Engineer: The target is a BlaI/MecI/CopY family transcriptional regulator from Bacillota: MVEFQLTKREQDIMELFWKSEKPLSSNDIKVLSNDLSIHTIQQVLRRLNNNGFIKVEGVGFTKNSITRKYIPCVSQAKYLKQFIAKNTEYELATAFIKENTDPKVLDELENLILQSREKLK

The starting binder is a nanobody, numbered sequentially along its chain: QVQLVESGGGLVQAGDSLRLSCAASGRTSSILVIAWFRQAPGKEREFVAAISWSGDDTYYADSVRGRFTISKDNAKNTVNLRMNSLKSEDTAIYYCAALLEYGDPNPRSHNEVDYWGQGTQVTVSS

Computed backbone of the complex, before any changes:
């Protein structure tokens, strides 16, 4: 059973967070989202915050208002992982490694493997 | 829940100073920001100043920058607004407001405030 399946609107908004390099307010999301009202966006943000998908990371100010800014707490990888079987995870990881040509990425993965082996001692 | 109680309002002359206080009680550990808003007769409520609960970050509206100072007394859970060089344009009801870290993001207002105080009147005569 999937424990945290997002609705369509929730997923659309989470994708904005996952693509963003900065915290987003409800107004930022309204600019990025063509068809959603500010009221709907605020309701979705409440649900995402209550479910632990986002958290407040600051405040934004205009001349006459104050608002919350949010960041994601759950990565897209972590969210998608709950739908993927263990053997498929292994296949994706090995395919990624075998097809990767960037030595910096391979160095980072090697360090992660070494760190994981240390925890097994 | 959070309760906010304002004090320190009154009638003063233009050029005078006045200090407002906002005492916070209840679940104050959830507070992200305490802010002051004001509402003059016939106008919409507007932002004045804010201070972070867990840090010393302060924020001011352009109309009060340089004249007003917001500060926090951590021992008393009290936020103070020192208002210097008061003008007739500063006449308003001043409200203390709290924004929580994960408060209700479904307010009917554009300010996303979770709790309001009852307000304190400041009147500046010329």
């Amino acid at each position: 059973m999937v424990e945290f399946q997002l609705t369509k609107r929730e997923q659309d908004i989470m994708e904005l967070f996952w693509k963003s390099e900065k915290p987003l307010s409800s107004n930022d999301i309204k600019v990025l989202s063509n068809d959603l009202s500010i009221h709907t966006i605020q309701q979705v943000l409440r649900r995402l915050n209550n479910n632990g998908f986002i958290k407040v990371e600051g405040v934004g100010f205009t001349k006459n208002s104050i608002t919350r800014k949010y960041i994601p707490c759950v990565s897209q990888a972590k969210y998608l992982k709950q739908f993927i079987a263990k053997n498929t995870e292994y296949e994706l990881a090995t395919a990624f490694i075998k097809e990767n040509t960037d030595p910096k990425v391979l160095d980072e993965l090697e360090n992660l493997i070494l760190q994981s082996r240390e925890k097994l001692k | 829940q959070v309760q906010l109680v304002e004090s320190g309002g009154g009638l003063v002359q233009a050029g005078d100073s006045l200090r407002l206080s906002c005492a916070a009680s209840g679940r104050t550990s959830s507070i992200l920001v305490i802010a002051w808003f004001r509402q003059a007769p016939g106008k919409e409520r507007e932002f004045v100043a804010a201070i972070s609960w867990s840090g010393d970050d302060t924020y001011y509206a352009d109309s009060v920058r340089g004249r007003f100072t917001i500060s926090k007394d951590n021992a008393k859970n009290t936020v103070n607004l020192r208002m210097n060089s008061l003008k007739s344009e500063d006449t308003a009801i001043y409200y203390c407001a709290a924004l929580l870290e994960y408060g209700d993001p479904n307010p009917r207002s554009h300010n996303e405030v979770d709790y309001w105080g009852q307000g304190t009147q400041v009147t500046v005569s010329s």

Analyst: All structures and outcomes here come from prediction rather than measurement.

Engineer: The first trial makes N106E and P107F in the binder's CDR3. Is that a better binder than the start?

Analyst: Yes, it is predicted to be better, and it becomes the working design. Glu106 only grazes target Gln43, as asparagine does, while Phe107 brushes target Arg46 where proline has no steady contact. The gains lie elsewhere: binder Glu44 hydrogen-bonds to target Asn64, the Glu101 backbone bonds to target Asn49, and Pro105 rests against target Arg47. The pair may help indirectly, by reshaping the loop.

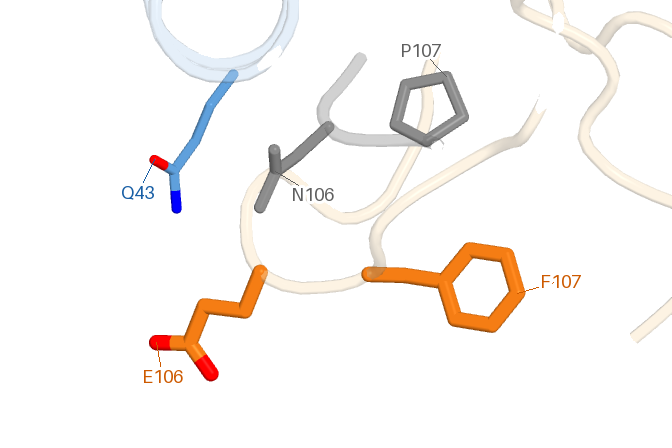
N106E and P107F near target Gln43, with the old binder laid onto the new pose, old side chains gray, new ones orange and target residues blue. Each close-up shows one of several predicted models, with close polar atoms joined by dashes; the text counts only contacts that most of the models share.

Engineer: Do S52L and D57T in CDR2, with R108E in CDR3, make a weaker or stronger partner?

Analyst: Weaker, the prediction suggests, so they are dropped. The CDR2 positions have little contact before or after. Binder Arg108, however, lies against target His39 and hydrogen-bonds to it, whereas glutamate hardly reaches it. Other CDR3 contacts with target Arg47, Asn50 and Arg68 also go. Losing the arginine is a plausible cause, though it is not isolated.

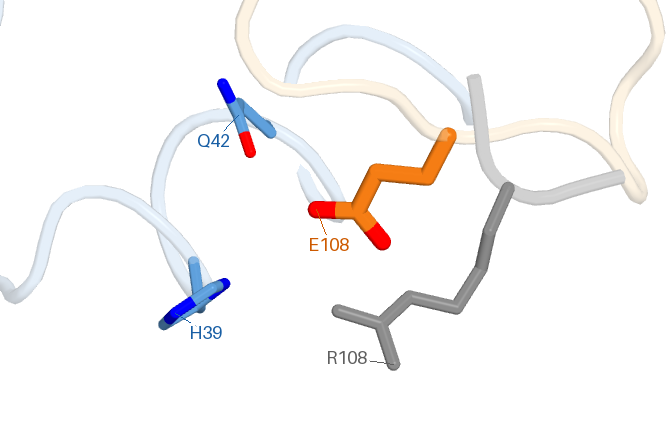
R108E near target His39 and Gln42, with the old binder laid onto the new pose.

Engineer: Are Y59V in CDR2 and L99D in CDR3 beneficial, detrimental or neutral?

Analyst: Strongly detrimental in the prediction. In the working design, Tyr59 covers target Val59 and Phe61, and Leu99 sits against target Ile66 and Arg68. The variant cannot be placed reliably, so its contacts are unknown. Shrinking one side chain and charging the other probably suits this largely hydrophobic strand surface poorly.

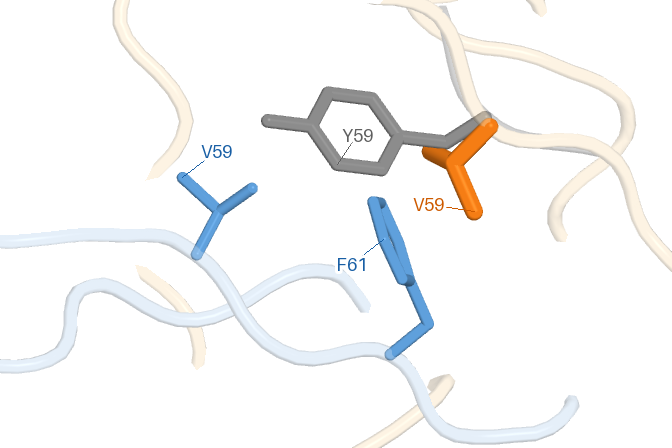
Y59V near target Val59 and Phe61, with the variant laid onto the earlier design's pose.

Engineer: How do E101P, G103P and H110G, all in CDR3, affect complex formation?

Analyst: It is predicted to be strongly disfavoured. Pro101 keeps the backbone bond to target Asn49 and adds contact with target Val56. Pro103 trades glycine's bond to target Asn50 for contact with target Arg68, and position 110 stays uninvolved. Other contacts with target His39, Arg47 and Asn64 disappear. Changing backbone flexibility at several places may distort the loop, but no single edit can be blamed.

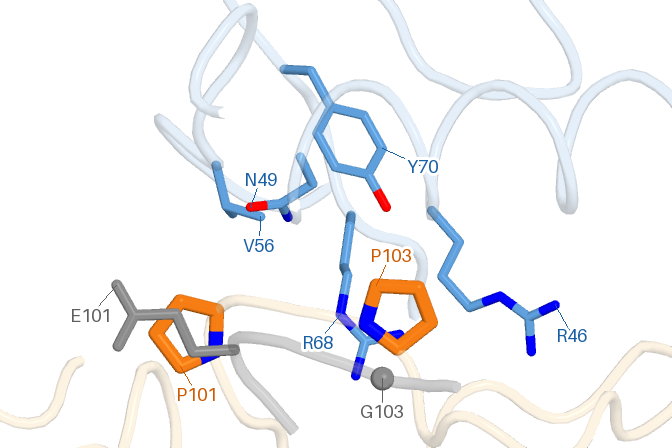
E101P and G103P among target Arg46, Asn49, Val56, Arg68 and Tyr70.

Engineer: Tag P105K with R108P in CDR3: better, worse or tie.

Analyst: A predicted tie, so the working design stays. Pro105's packing against target Arg46 and Arg47 gives way to a backbone bond from Lys105 to that Arg46. Pro108 loses arginine's hold on target His39 and only skims target Gln42. Binder Asn111 and Glu112 gain bonds to the backbone of target Ile66, perhaps offsetting these and other losses. Arg108 thus appears replaceable in some settings.

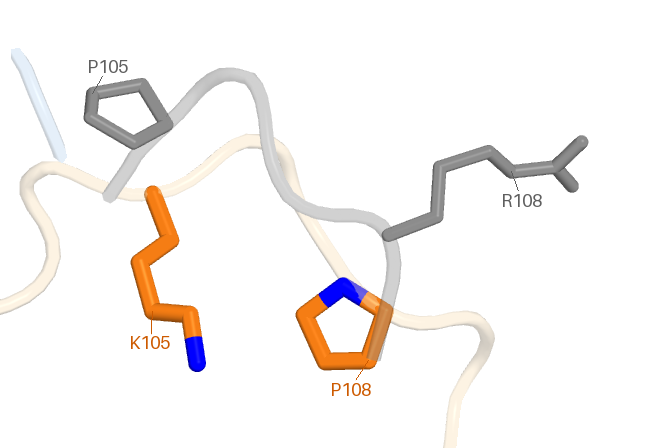
P105K and R108P, with the old binder laid onto the new pose and no target residue close enough to draw.

Engineer: Does Y59K, with D114Y in CDR3, improve on the working design?

Analyst: No, it is predicted to be a far poorer binder, with no dependable pose. The edits remove both the ring over target Val59 and Phe61 and the carboxylate that forms salt bridges with target Arg46 and Arg68. Either loss could matter.

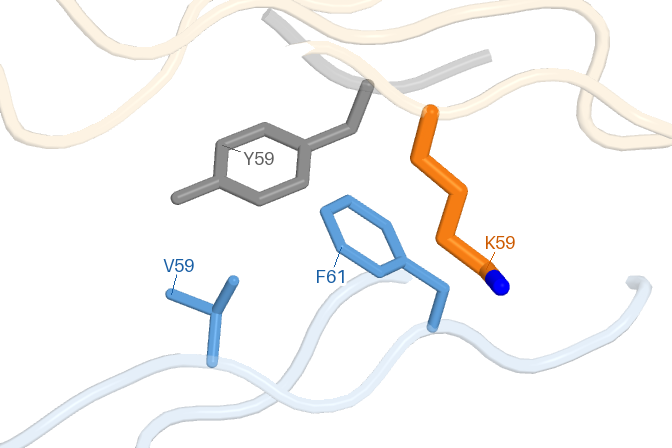
Y59K beside target Val59 and Phe61.

Engineer: Is the variant with Y102K and N111I in CDR3 a weaker or stronger partner?

Analyst: Weaker, as modelled. Tyr102 leans on target Asn49, while lysine only brushes target Asn49 and Arg68. Asn111 bonds to the backbone of target Asn64 and touches target Ser65; isoleucine does neither. Added positive charge near an arginine may be unwelcome, and isoleucine's side chain cannot hydrogen-bond.

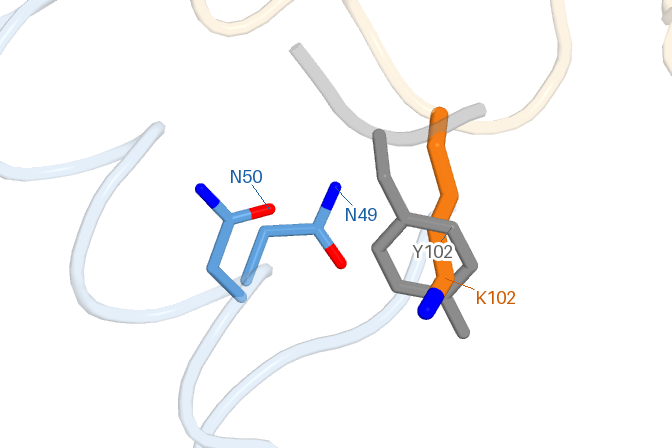
Y102K beside target Asn49 and Asn50.

Engineer: Which label fits L99D, L100Y and Y102W in CDR3: beneficial, detrimental or neutral?

Analyst: Detrimental, by a large predicted margin. Beforehand, Leu99 contacts target Ile66 and Arg68, the Leu100 backbone bonds to that arginine, and Tyr102 meets target Asn49. Afterwards, no trustworthy arrangement emerges. Both variants carrying L99D fare this way, which casts suspicion on aspartate there, although the bulkier rings may contribute.

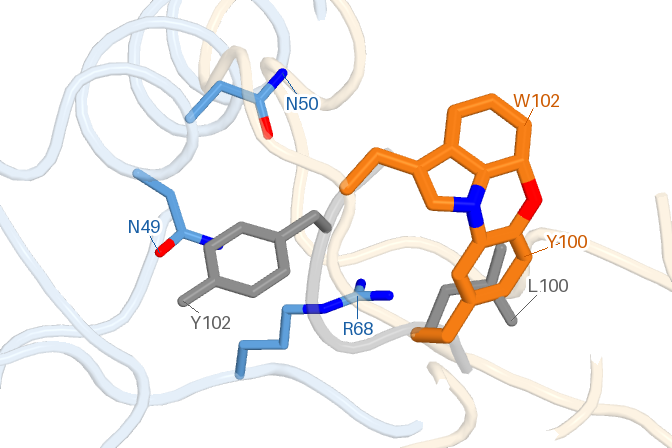
Y102W and L100Y near target Asn49, Asn50 and Arg68, with the variant laid onto the earlier design's pose.

Engineer: What do L32F in CDR1, with G103P and D104E in CDR3, do to complex formation?

Analyst: It is predicted to be favoured, and all three join the working design. Phe32 keeps leucine's contact with target Val56 and extends to target Gly58, whose lack of a side chain may leave room for a ring. Pro103 exchanges the backbone bond to target Asn50 for one to target Arg46 and settles against target Arg68. Glu104, like aspartate, only grazes that Arg46. Broader packing and a stiffer loop may outweigh some contacts lost elsewhere. Proline at 103 is evidently acceptable in this company, despite its earlier showing with E101P and H110G.

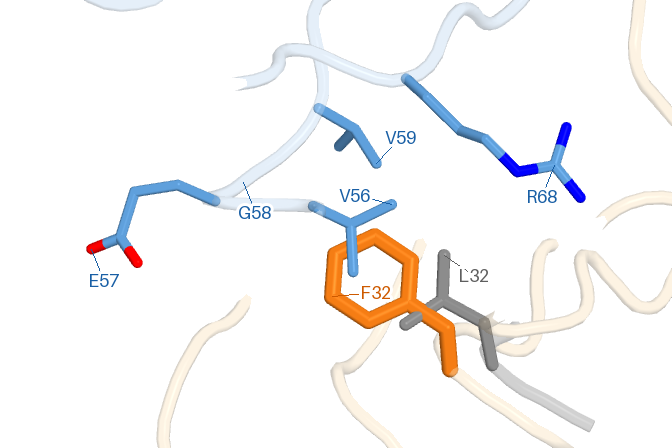
L32F among target Val56, Glu57, Gly58, Val59 and Arg68.

Engineer: Is L99S with L100F better, worse or a tie?

Analyst: Far worse, by prediction. Ser99 still touches target Ile66, but hydrogen-bonds to target Arg68 where leucine packs against it. Phe100 loses leucine's backbone bond to the same arginine. The new polar contact seems a poor substitute for what the leucines provide.

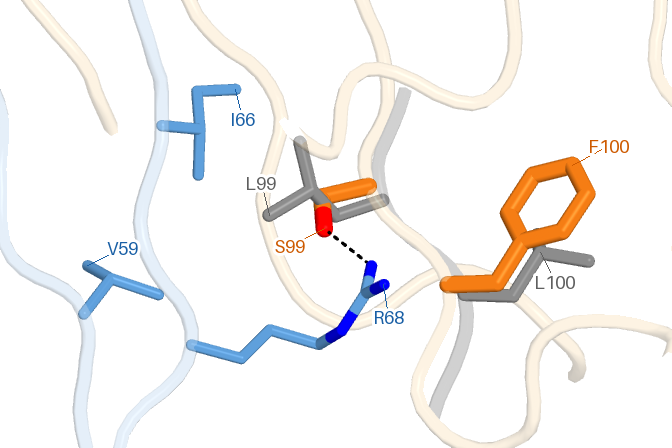
L99S and L100F near target Val59, Ile66 and Arg68.

Engineer: Do Y59L, L100Y and E106Q give a better binder than the working design?

Analyst: No, a much poorer one is predicted. Leu59 retains target Phe61 but loses tyrosine's reach to target Val59. Tyr100 preserves the backbone bond to target Arg68. In the current working design, Glu106 touches and hydrogen-bonds to target His39, while glutamine makes no lasting contact. The missing ring and the missing acid are both candidate causes.

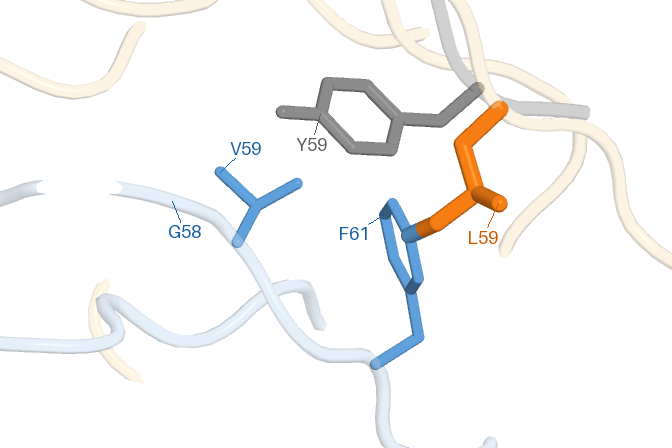
Y59L beside target Gly58, Val59 and Phe61.

Engineer: Do F32L, Y102T and P103G make a weaker or stronger partner?

Analyst: Much weaker, it appears from the prediction. Leu32 keeps target Val56 but swaps target Gly58 for Val59. Thr102 hydrogen-bonds to target Asn49, replacing tyrosine's packing across Asn49 and Asn50. Gly103 scarcely meets target Arg46 and Arg68, which proline engages. Binder Glu112 also loses bonds to target Thr67 and Arg68, so a looser loop may disturb more distant contacts.

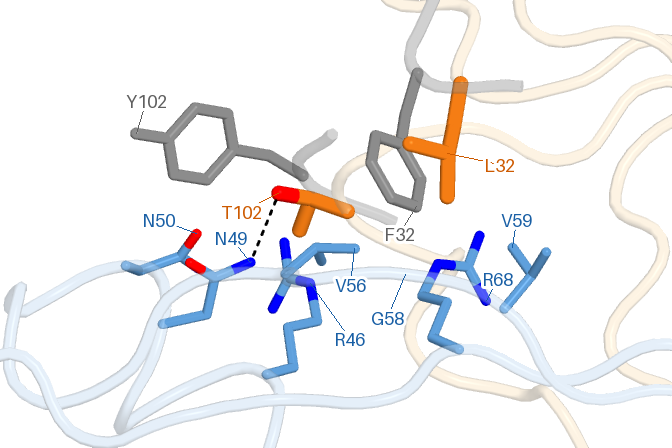
F32L and Y102T among target Arg46, Asn49, Asn50, Val56, Gly58, Val59 and Arg68.

Engineer: Choose a label for V33P in CDR1 with D114G: beneficial, detrimental or neutral.

Analyst: Severely detrimental, as computed. Val33 normally rests on target Val59, and Asp114 pairs with target Arg68, but the variant has no reliable placement. Proline may bend CDR1, and glycine cannot form a salt bridge. Both variants lacking Asp114 fare badly, suggesting that its charge matters, though neither isolates it.

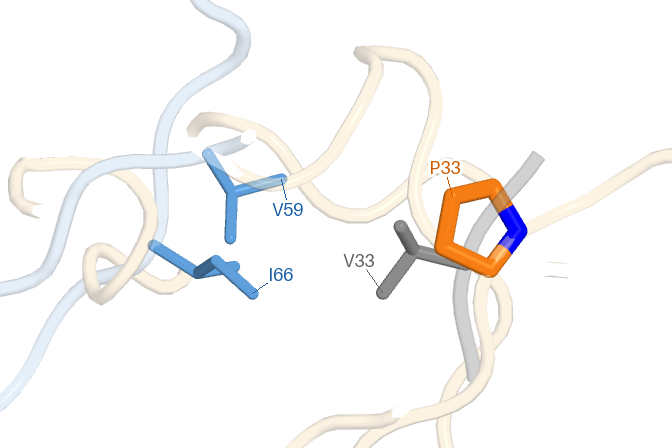
V33P near target Val59 and Ile66, with the variant laid onto the earlier design's pose.

Engineer: What is expected of F32I, L99A and P103A for complex formation?

Analyst: It is predicted to be heavily disfavoured. Ile32 touches target Val59 instead of Val56 and Gly58. Ala99 keeps target Ile66 but loses Arg68, and Ala103 retains only a glancing contact with target Arg46. The pose shifts, and binder Glu112 lets go of target Thr67. The smaller side chains probably fill this surface too poorly to hold the original orientation.

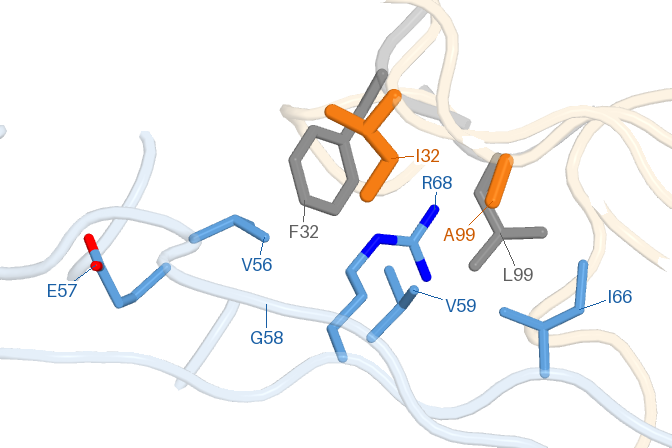
F32I and L99A among target Val56, Glu57, Gly58, Val59, Ile66 and Arg68.

Engineer: Tag V33W and Y59M, with E112H in CDR3: better, worse or tie.

Analyst: Far worse in the prediction. Trp33 meets target Val59 as valine does, while Met59 keeps only target Phe61. Glu112 hydrogen-bonds to target Ser26, Thr67 and Arg68 and forms a salt bridge with that arginine. Histidine merely touches target Thr67 and bonds to the backbone of target Ile66. Losing the glutamate's network is a likely contributor.

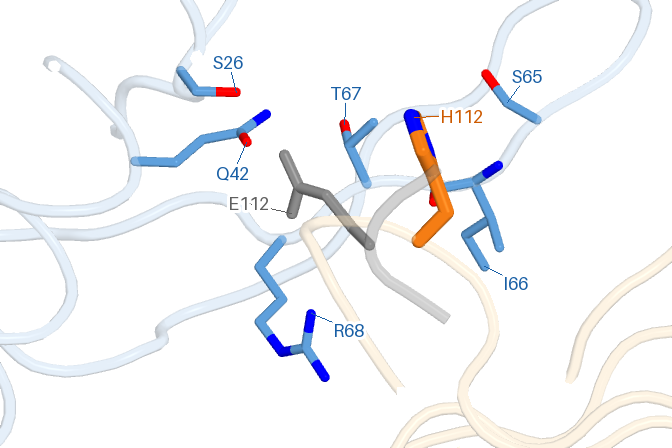
E112H among target Ser26, Gln42, Ser65, Ile66, Thr67 and Arg68.

Engineer: Is the version with E101L and P103G a better binder than the working design?

Analyst: No, it is predicted to be far poorer. Leu101 preserves the backbone bond to target Asn49. Gly103 bonds to target Asn50 in place of proline's contacts with target Arg46 and Arg68, and binder Tyr102 slips off that Asn50. Every variant that removes Pro103 does much worse, consistent with a useful stiffening role, but other edits always accompany its removal.

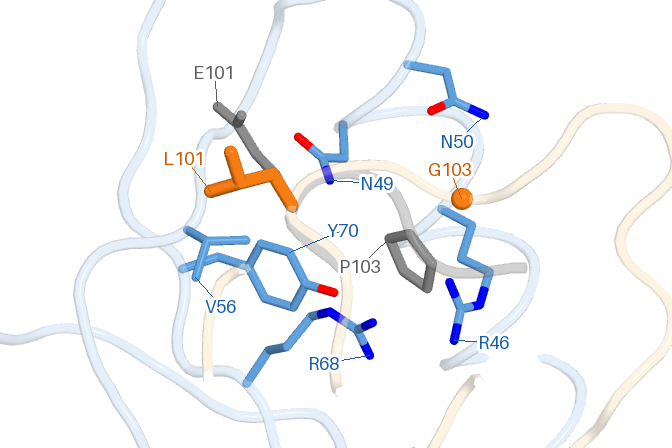
P103G and E101L among target Arg46, Asn49, Asn50, Val56, Arg68 and Tyr70.

Engineer: Which design is best overall?

Analyst: The one carrying L32F, G103P, D104E, N106E and P107F. It is predicted to be far better than the start, with moderate confidence in its interface: QVQLVESGGGLVQAGDSLRLSCAASGRTSSIFVIAWFRQAPGKEREFVAAISWSGDDTYYADSVRGRFTISKDNAKNTVNLRMNSLKSEDTAIYYCAALLEYPEPEFRSHNEVDYWGQGTQVTVSS

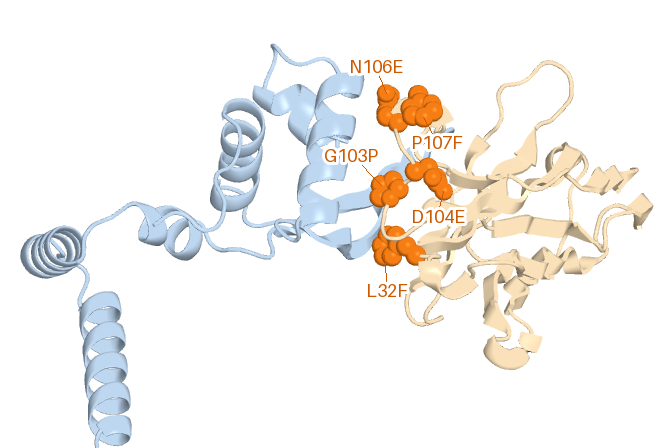
The whole final complex, with the target pale blue, the binder pale orange and side chains that differ from the start as orange spheres.

Engineer: What does this target want from a binder?

Analyst: The predictions favour hydrophobic cover for its strands: binder Phe32 on target Val56 and Gly58, binder Val33 on target Val59, an aromatic Tyr59 across target Val59 and Phe61, and Leu99 on target Ile66 and Arg68. The binder's framework adds Phe37 against target Ile66 and Phe47 against target Phe61.

They also favour acidic binder residues, with Glu112 and Asp114 at target Arg68 and Glu106 at target His39. CDR3 does best with Tyr102 across target Asn49 and Asn50, and with Leu100, Glu101 and Pro103 offering backbone bonds to target Arg68, Asn49 and Arg46, respectively.

Because the edits come in groups, these preferences are inferences. The predictions argue against small or charged residues at binder position 99, aromatic ones at 100, losing the rings at 32, 59 or 102, replacing Pro103, and removing the acids that face target Arg68.